Client: The target is an MmcQ/YjbR family DNA-binding protein from Carnobacterium, with this sequence: MKPEYQWIEKLIATLPGAEIVYKDAWQAFTFLIGGKIFAILGTSTGENLLTIKGDPARNEELKELYSDIIPGYHVNKTHWISAKLASPEIPQALLENSLEAAYFLVLGKLPKKVRAQFETEKD

The starting design is an 80-residue minibinder: SLSLEDQFMSRMMNLSLEDDATEEEKKMLGEMIKFVKALPPKSRREAILLVLRRGKTRAAVRRVWRRLKRRWGKDVDANQ

What does the site look like?

Consultant: The binder's first helix lies against target Trp26 and a target loop carrying His74, Val75 and Asn76. Its second helix meets Ala25, which shares a target helix with Trp26, and the connecting loop reaches Lys36 on a target strand. All structures and binding effects here are computed rather than measured, so they may be mistaken.

Client: The first step changes binder Ser10 to His, Asp19 to Trp and Lys26 to Asn. How does it fare?

Consultant: It is far inferior to the start by the score. Originally, Ser10 rests against target His74, the Asp19 backbone hydrogen-bonds to target Lys36, and Lys26 sits near that same positive residue. The variant has no reliable predicted pose. Larger side chains may crowd the interface, but no single mutation can be blamed.

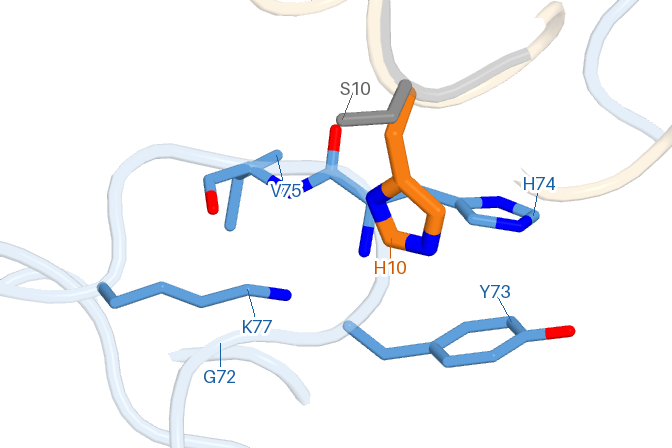
Ser10 to His is overlaid on the earlier pose near target Tyr73, His74 and Val75, with the old side chain gray, the new one orange and target residues blue. Here and below, any dashes link polar atoms that lie close in one sampled model; some don't hold up in repeat predictions, and the text doesn't count them.

Client: What about Leu2 to Met?

Consultant: That is superior by the score, so it becomes the template, the best design so far and the base for further mutations. Position 2 lies in a loop at the start of the binder, where neither side chain keeps hold of the target. The contacts don't explain the gain.

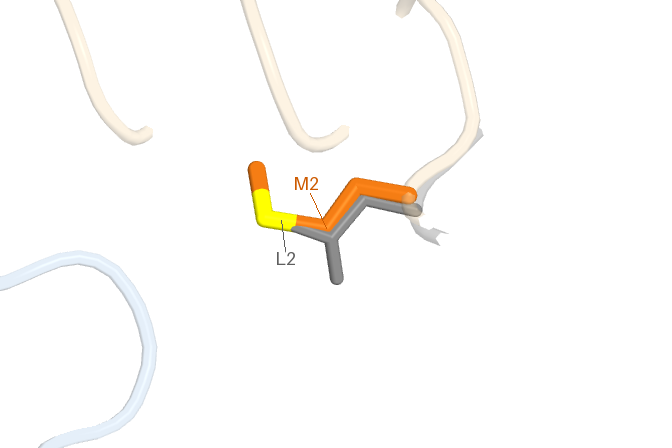
Leu2 to Met is shown, with no target residue near enough to draw.

Client: And Ser10 to Glu, Asn14 to Asp and Ser16 to Leu, all in the first helix?

Consultant: By the score, this step is far inferior to the template. Glu10 stays against target His74 and adds a salt bridge to target Lys77. But where Asn14 touches target Val75 and hydrogen-bonds to the backbone of target Asn76, Asp14 only grazes Asn76. Leu16 meets target Trp26 as the serine does, while binder Leu17 loses that ring. New contacts from binder Met13, Lys26 and Lys37 apparently fail to compensate.

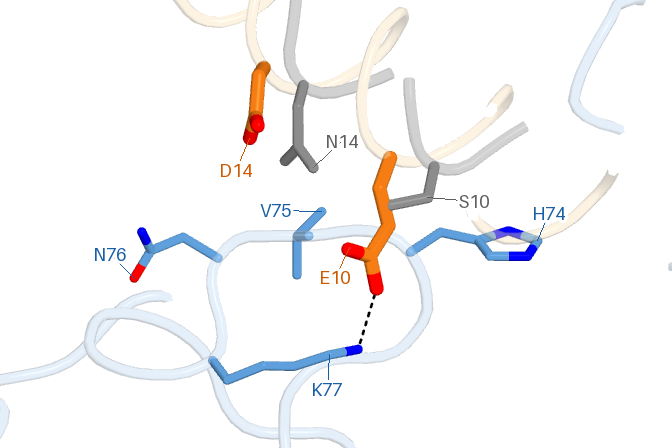
Ser10 to Glu and Asn14 to Asp appear beside target His74, Val75, Asn76 and Lys77.

Client: What does Met9 to Asn do alone?

Consultant: It makes the design far inferior by the score. Met9, on the first helix, lies against both Trp26 and His74 of the target, and with asparagine there the binder cannot be placed with confidence. A long, flexible, nonpolar side chain probably fits those aromatic rings in a way that a short polar amide cannot.

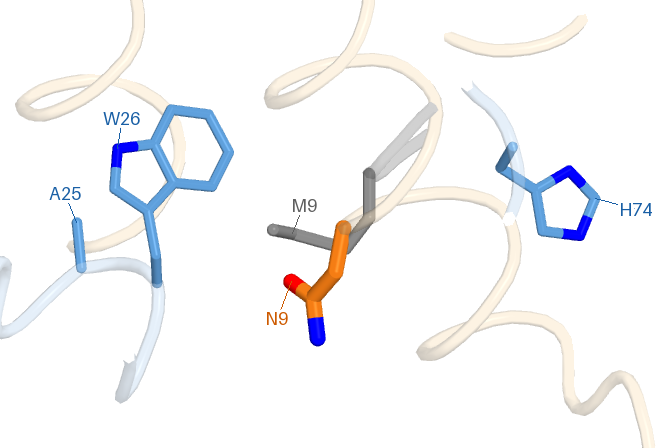
Met9 to Asn is shown with target Ala25, Trp26 and His74.

Client: Suppose the step is Asn14 to Arg, Leu17 to Ile and Ile33 to Leu.

Consultant: The result is far inferior by the score. In the template, Asn14 bonds to the target loop's backbone, Leu17 nestles against target Trp26, Ile37 and Val75, and Ile33 covers target Ala25. No dependable pose emerges for the variant. Exchanging leucine and isoleucine preserves hydrophobicity but moves a branch, so shape may matter, though the long, charged arginine could equally be responsible.

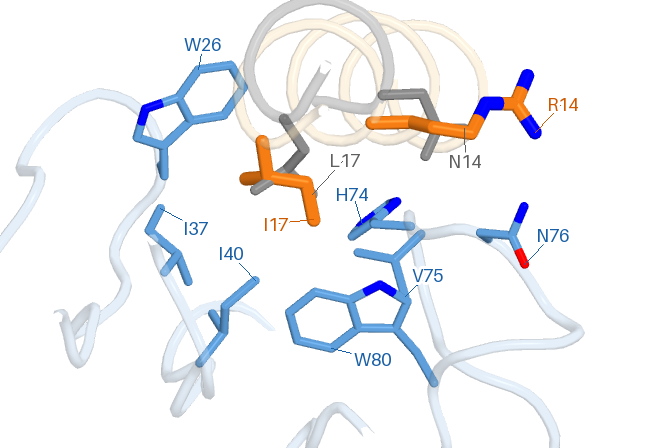
Leu17 to Ile and Asn14 to Arg appear among target Trp26, Ile37, Val75, Asn76 and Trp80.

Client: How does Gly30 to Asp, in the second helix, compare?

Consultant: It is superior by the score, and Asp30 joins Met2 in the template. Glycine has no side chain and hardly reaches target Ala25. Aspartate settles against that alanine and forms a salt bridge with target Lys23. The charge pair is a likely reason for the gain, and replacing a flexible glycine may also steady the helix.

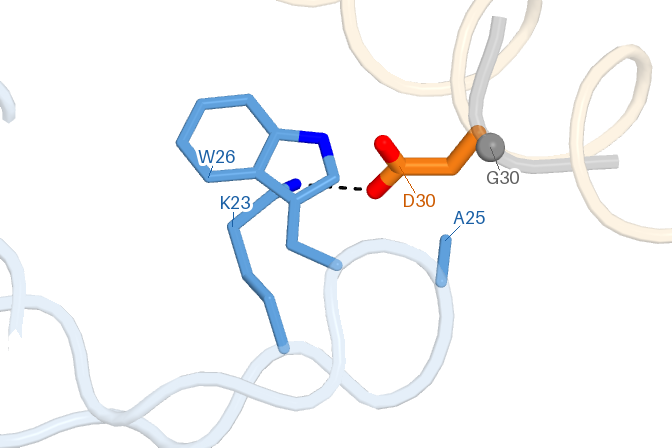
Gly30 to Asp is shown with target Lys23, Ala25 and Trp26.

Client: What happens with Met9 to Ser, Ser10 to Thr and Lys37 to Leu?

Consultant: That combination is far inferior by the score. The template's Ser10 touches target His74 and hydrogen-bonds to its backbone, while Lys37 only skims target Ala25 and Gln27. The variant's placement is uncertain, so its contacts are unknown. Losing Met9 from the target's rings is the natural suspect, given the asparagine result, but this step doesn't isolate it.

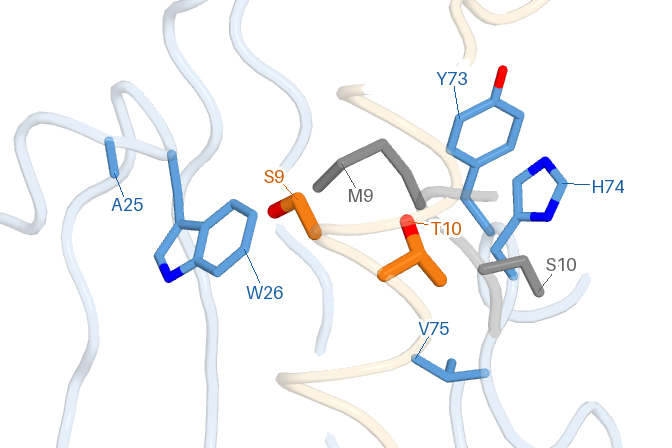
Met9 to Ser and Ser10 to Thr appear near target Trp26, Tyr73, His74 and Val75.

Client: And Ser10 to Arg by itself?

Consultant: Inferior by the score, so the serine stays. Arginine still leans on target His74 but lacks the hydrogen bond to its backbone. This suggests that a small hydroxyl close to the target loop is more useful than a long, charged side chain.

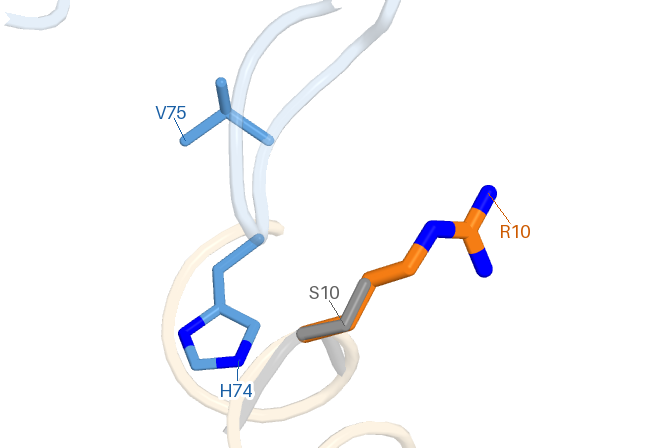
Ser10 to Arg is shown beside target His74 and Val75.

Client: Next comes Met9 to Arg, Asp19 to Glu and Glu23 to Arg.

Consultant: The score rates this far inferior. Glu19 keeps the backbone bond to target Lys36 and gains salt bridges with target Lys53 and Lys109, while Arg23 gives up a faint touch on target Gly35. Arg9 leaves target Trp26 and merely brushes target Gln27, Ser44 and His74. Binder Asp6 also loses its bond to His74, and binder Lys34 its contact with target Ala25. The added charge pairs seem a poor substitute for the packing around Met9.

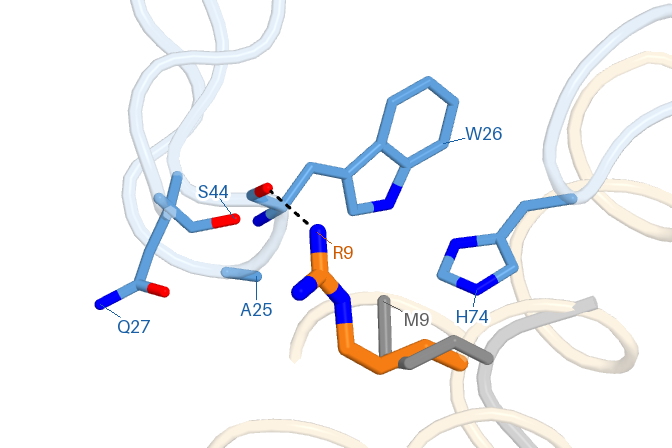
Met9 to Arg appears with target Trp26, Gln27, Ser44 and His74.

Client: What of Asp6 to Ile, Asp30 to Leu and Ile33 to Trp?

Consultant: Together they are far inferior by the score, and leave no trustworthy pose. Isoleucine's side chain cannot make Asp6's hydrogen bond to target His74, and leucine cannot make Asp30's salt bridge to target Lys23. Tryptophan may also be too bulky where Ile33 meets target Ala25. Any of these could contribute.

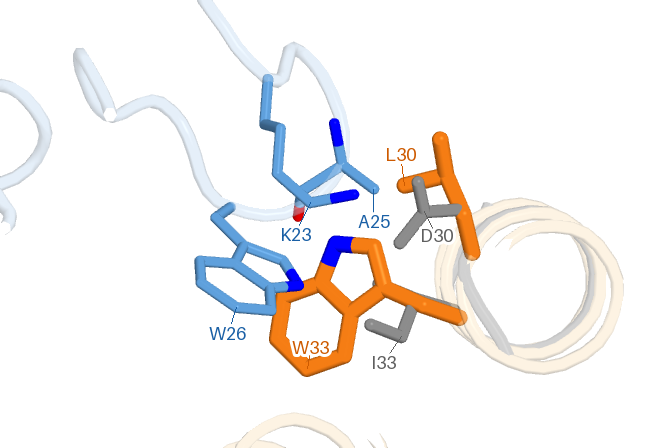
Asp30 to Leu and Ile33 to Trp are overlaid on the earlier pose near target Lys23, Ala25 and Trp26.

Client: How about Met32 to Val?

Consultant: It is about level with the template by the score, and the template stays as it is. Although position 32 is on the second helix, neither residue has a lasting contact with the target, which fits the lack of change.

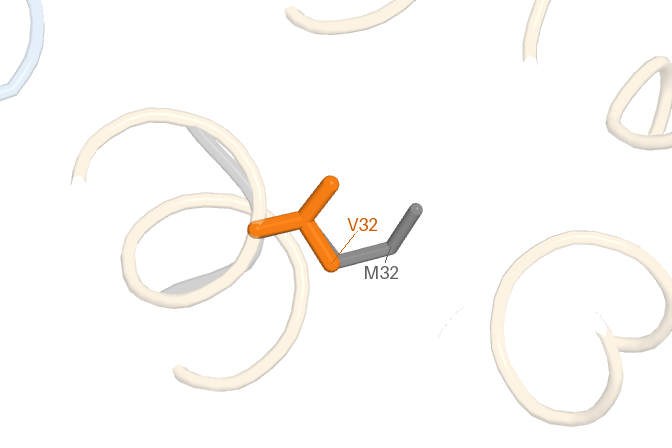
Met32 to Val is shown, with no target residue close enough to include.

Client: Then Lys26 to Gln, Ile33 to Lys and Lys34 to Leu?

Consultant: This second-helix variant is far inferior by the score. In the template, Lys26 sits near the like charge of target Lys36, while Ile33 and Lys34 rest on target Ala25. Glutamine should ease that repulsion, yet the variant finds no convincing pose. Putting a charge in place of nonpolar Ile33 is a plausible cause, though it is not tested alone.

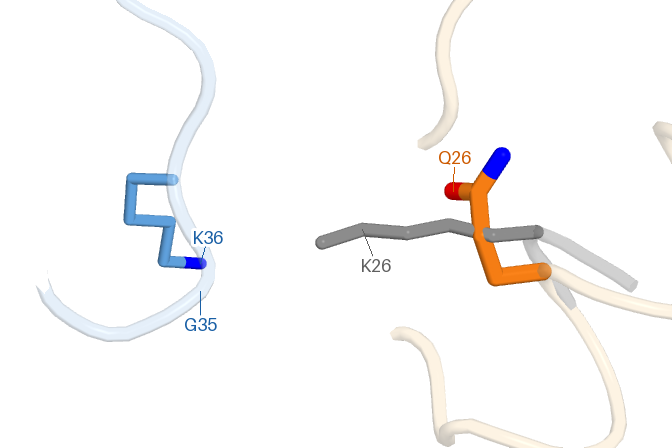
Lys26 to Gln is overlaid on the earlier pose beside target Gly35 and Lys36.

Client: Where does Ser16 to Ile land?

Consultant: It is inferior by the score. Both residues touch target Trp26, and the variant gains hydrogen bonds from binder Asn14, Asp30 and Lys37. However, binder Leu17 comes off Trp26, and Asp30 comes off target Ala25. Leu17 loses the same contact in the variant with Leu16, so a bulkier residue at 16 may displace its neighbor from the ring.

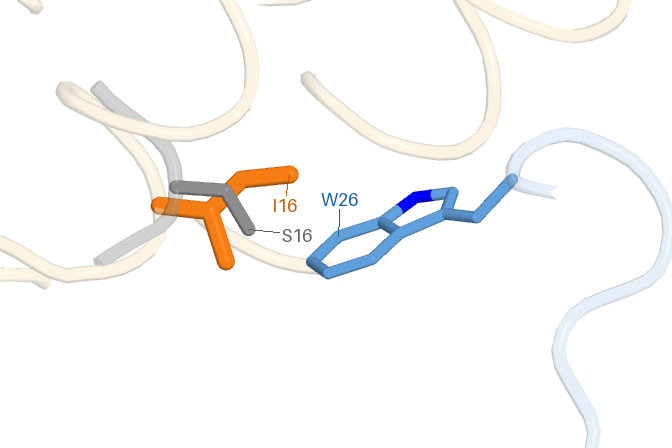
Ser16 to Ile appears next to target Trp26.

Client: What about Met32 to Val, Lys34 to Leu and Pro40 to Asp?

Consultant: By the score this step is superior, and all three mutations enter the template. Leu34 lies on target Ala25 as the lysine does, while Val32 and the loop residue Asp40, like their predecessors, make no stable target contact. Elsewhere, binder Asn14 gains a hydrogen bond to the backbone of target His74, and binder Lys37 to that of Ala25. Leucine may suit the alanine's methyl group, and Val32 alone changes little, but the credit cannot be assigned to one mutation.

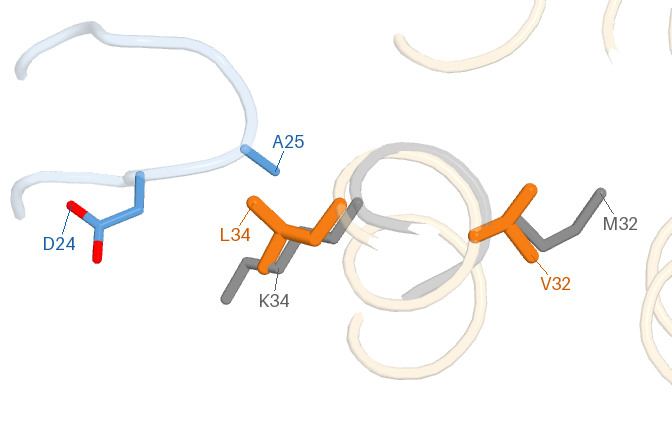
Lys34 to Leu and Met32 to Val are shown with target Asp24 and Ala25.

Client: And Lys37 to Asn?

Consultant: The two are roughly equal by the score, so the template keeps its lysine. The shorter asparagine loses the bond from the second helix to the backbone of target Ala25 and finds no steady replacement. That bond therefore seems to contribute little.

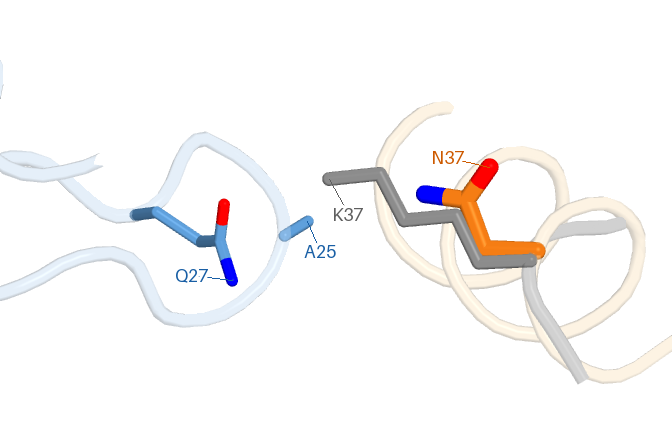
Lys37 to Asn appears near target Ala25 and Gln27.

Client: How do Ser10 to Thr, Met13 to Phe and Asp30 to Trp fare?

Consultant: They come out far inferior by the score, with no well-defined pose. In the template, Ser10 bonds to the backbone of target His74, Met13 lies against target Trp26 and His74, and Asp30 pairs with target Lys23. Tryptophan cannot form that salt bridge, and a rigid phenylalanine or branched threonine may fit poorly, but their effects cannot be separated.

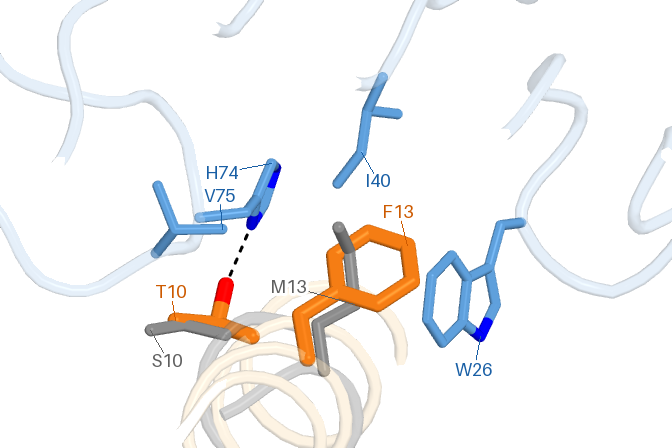
Met13 to Phe and Ser10 to Thr are shown with target Trp26, Ile40, His74 and Val75.

Client: Which design is best overall?

Consultant: The one carrying Leu2 to Met, Gly30 to Asp, Met32 to Val, Lys34 to Leu and Pro40 to Asp. It is far superior to the start by the score, and its interface is predicted with confidence. Its sequence is: SMSLEDQFMSRMMNLSLEDDATEEEKKMLDEVILFVKALDPKSRREAILLVLRRGKTRAAVRRVWRRLKRRWGKDVDANQ

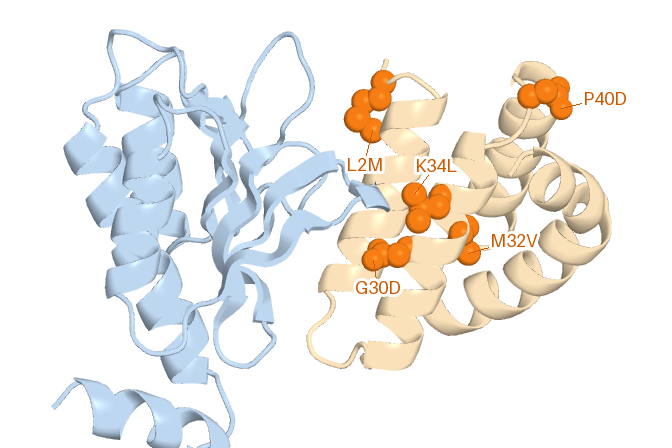
The whole complex shows the target in pale blue and the binder in pale orange, with side chains that differ from the start as orange spheres.

Client: So what does this target want from a binder?

Consultant: The predictions favor a nonpolar core on the first helix, with Met9 and Met13 against target Trp26 and His74, and Leu17 against target Trp26, Ile37, Val75 and Trp80. The evidence is clearest for Met9, since the other two change only in combinations. Around that core, they favor compact polar residues, Asp6, Ser10 and Asn14, hydrogen-bonding to the target's His74 loop, and a small serine at 16. On the second helix, they favor an acidic Asp30 facing target Lys23, with aliphatic Ile33 and Leu34 over target Ala25.

They disfavor polar or charged replacements at binder position 9 and bulky residues at 10 or 16. Extra salt bridges or hydrogen bonds are not expected to improve binding when they come at the cost of packing against target Trp26.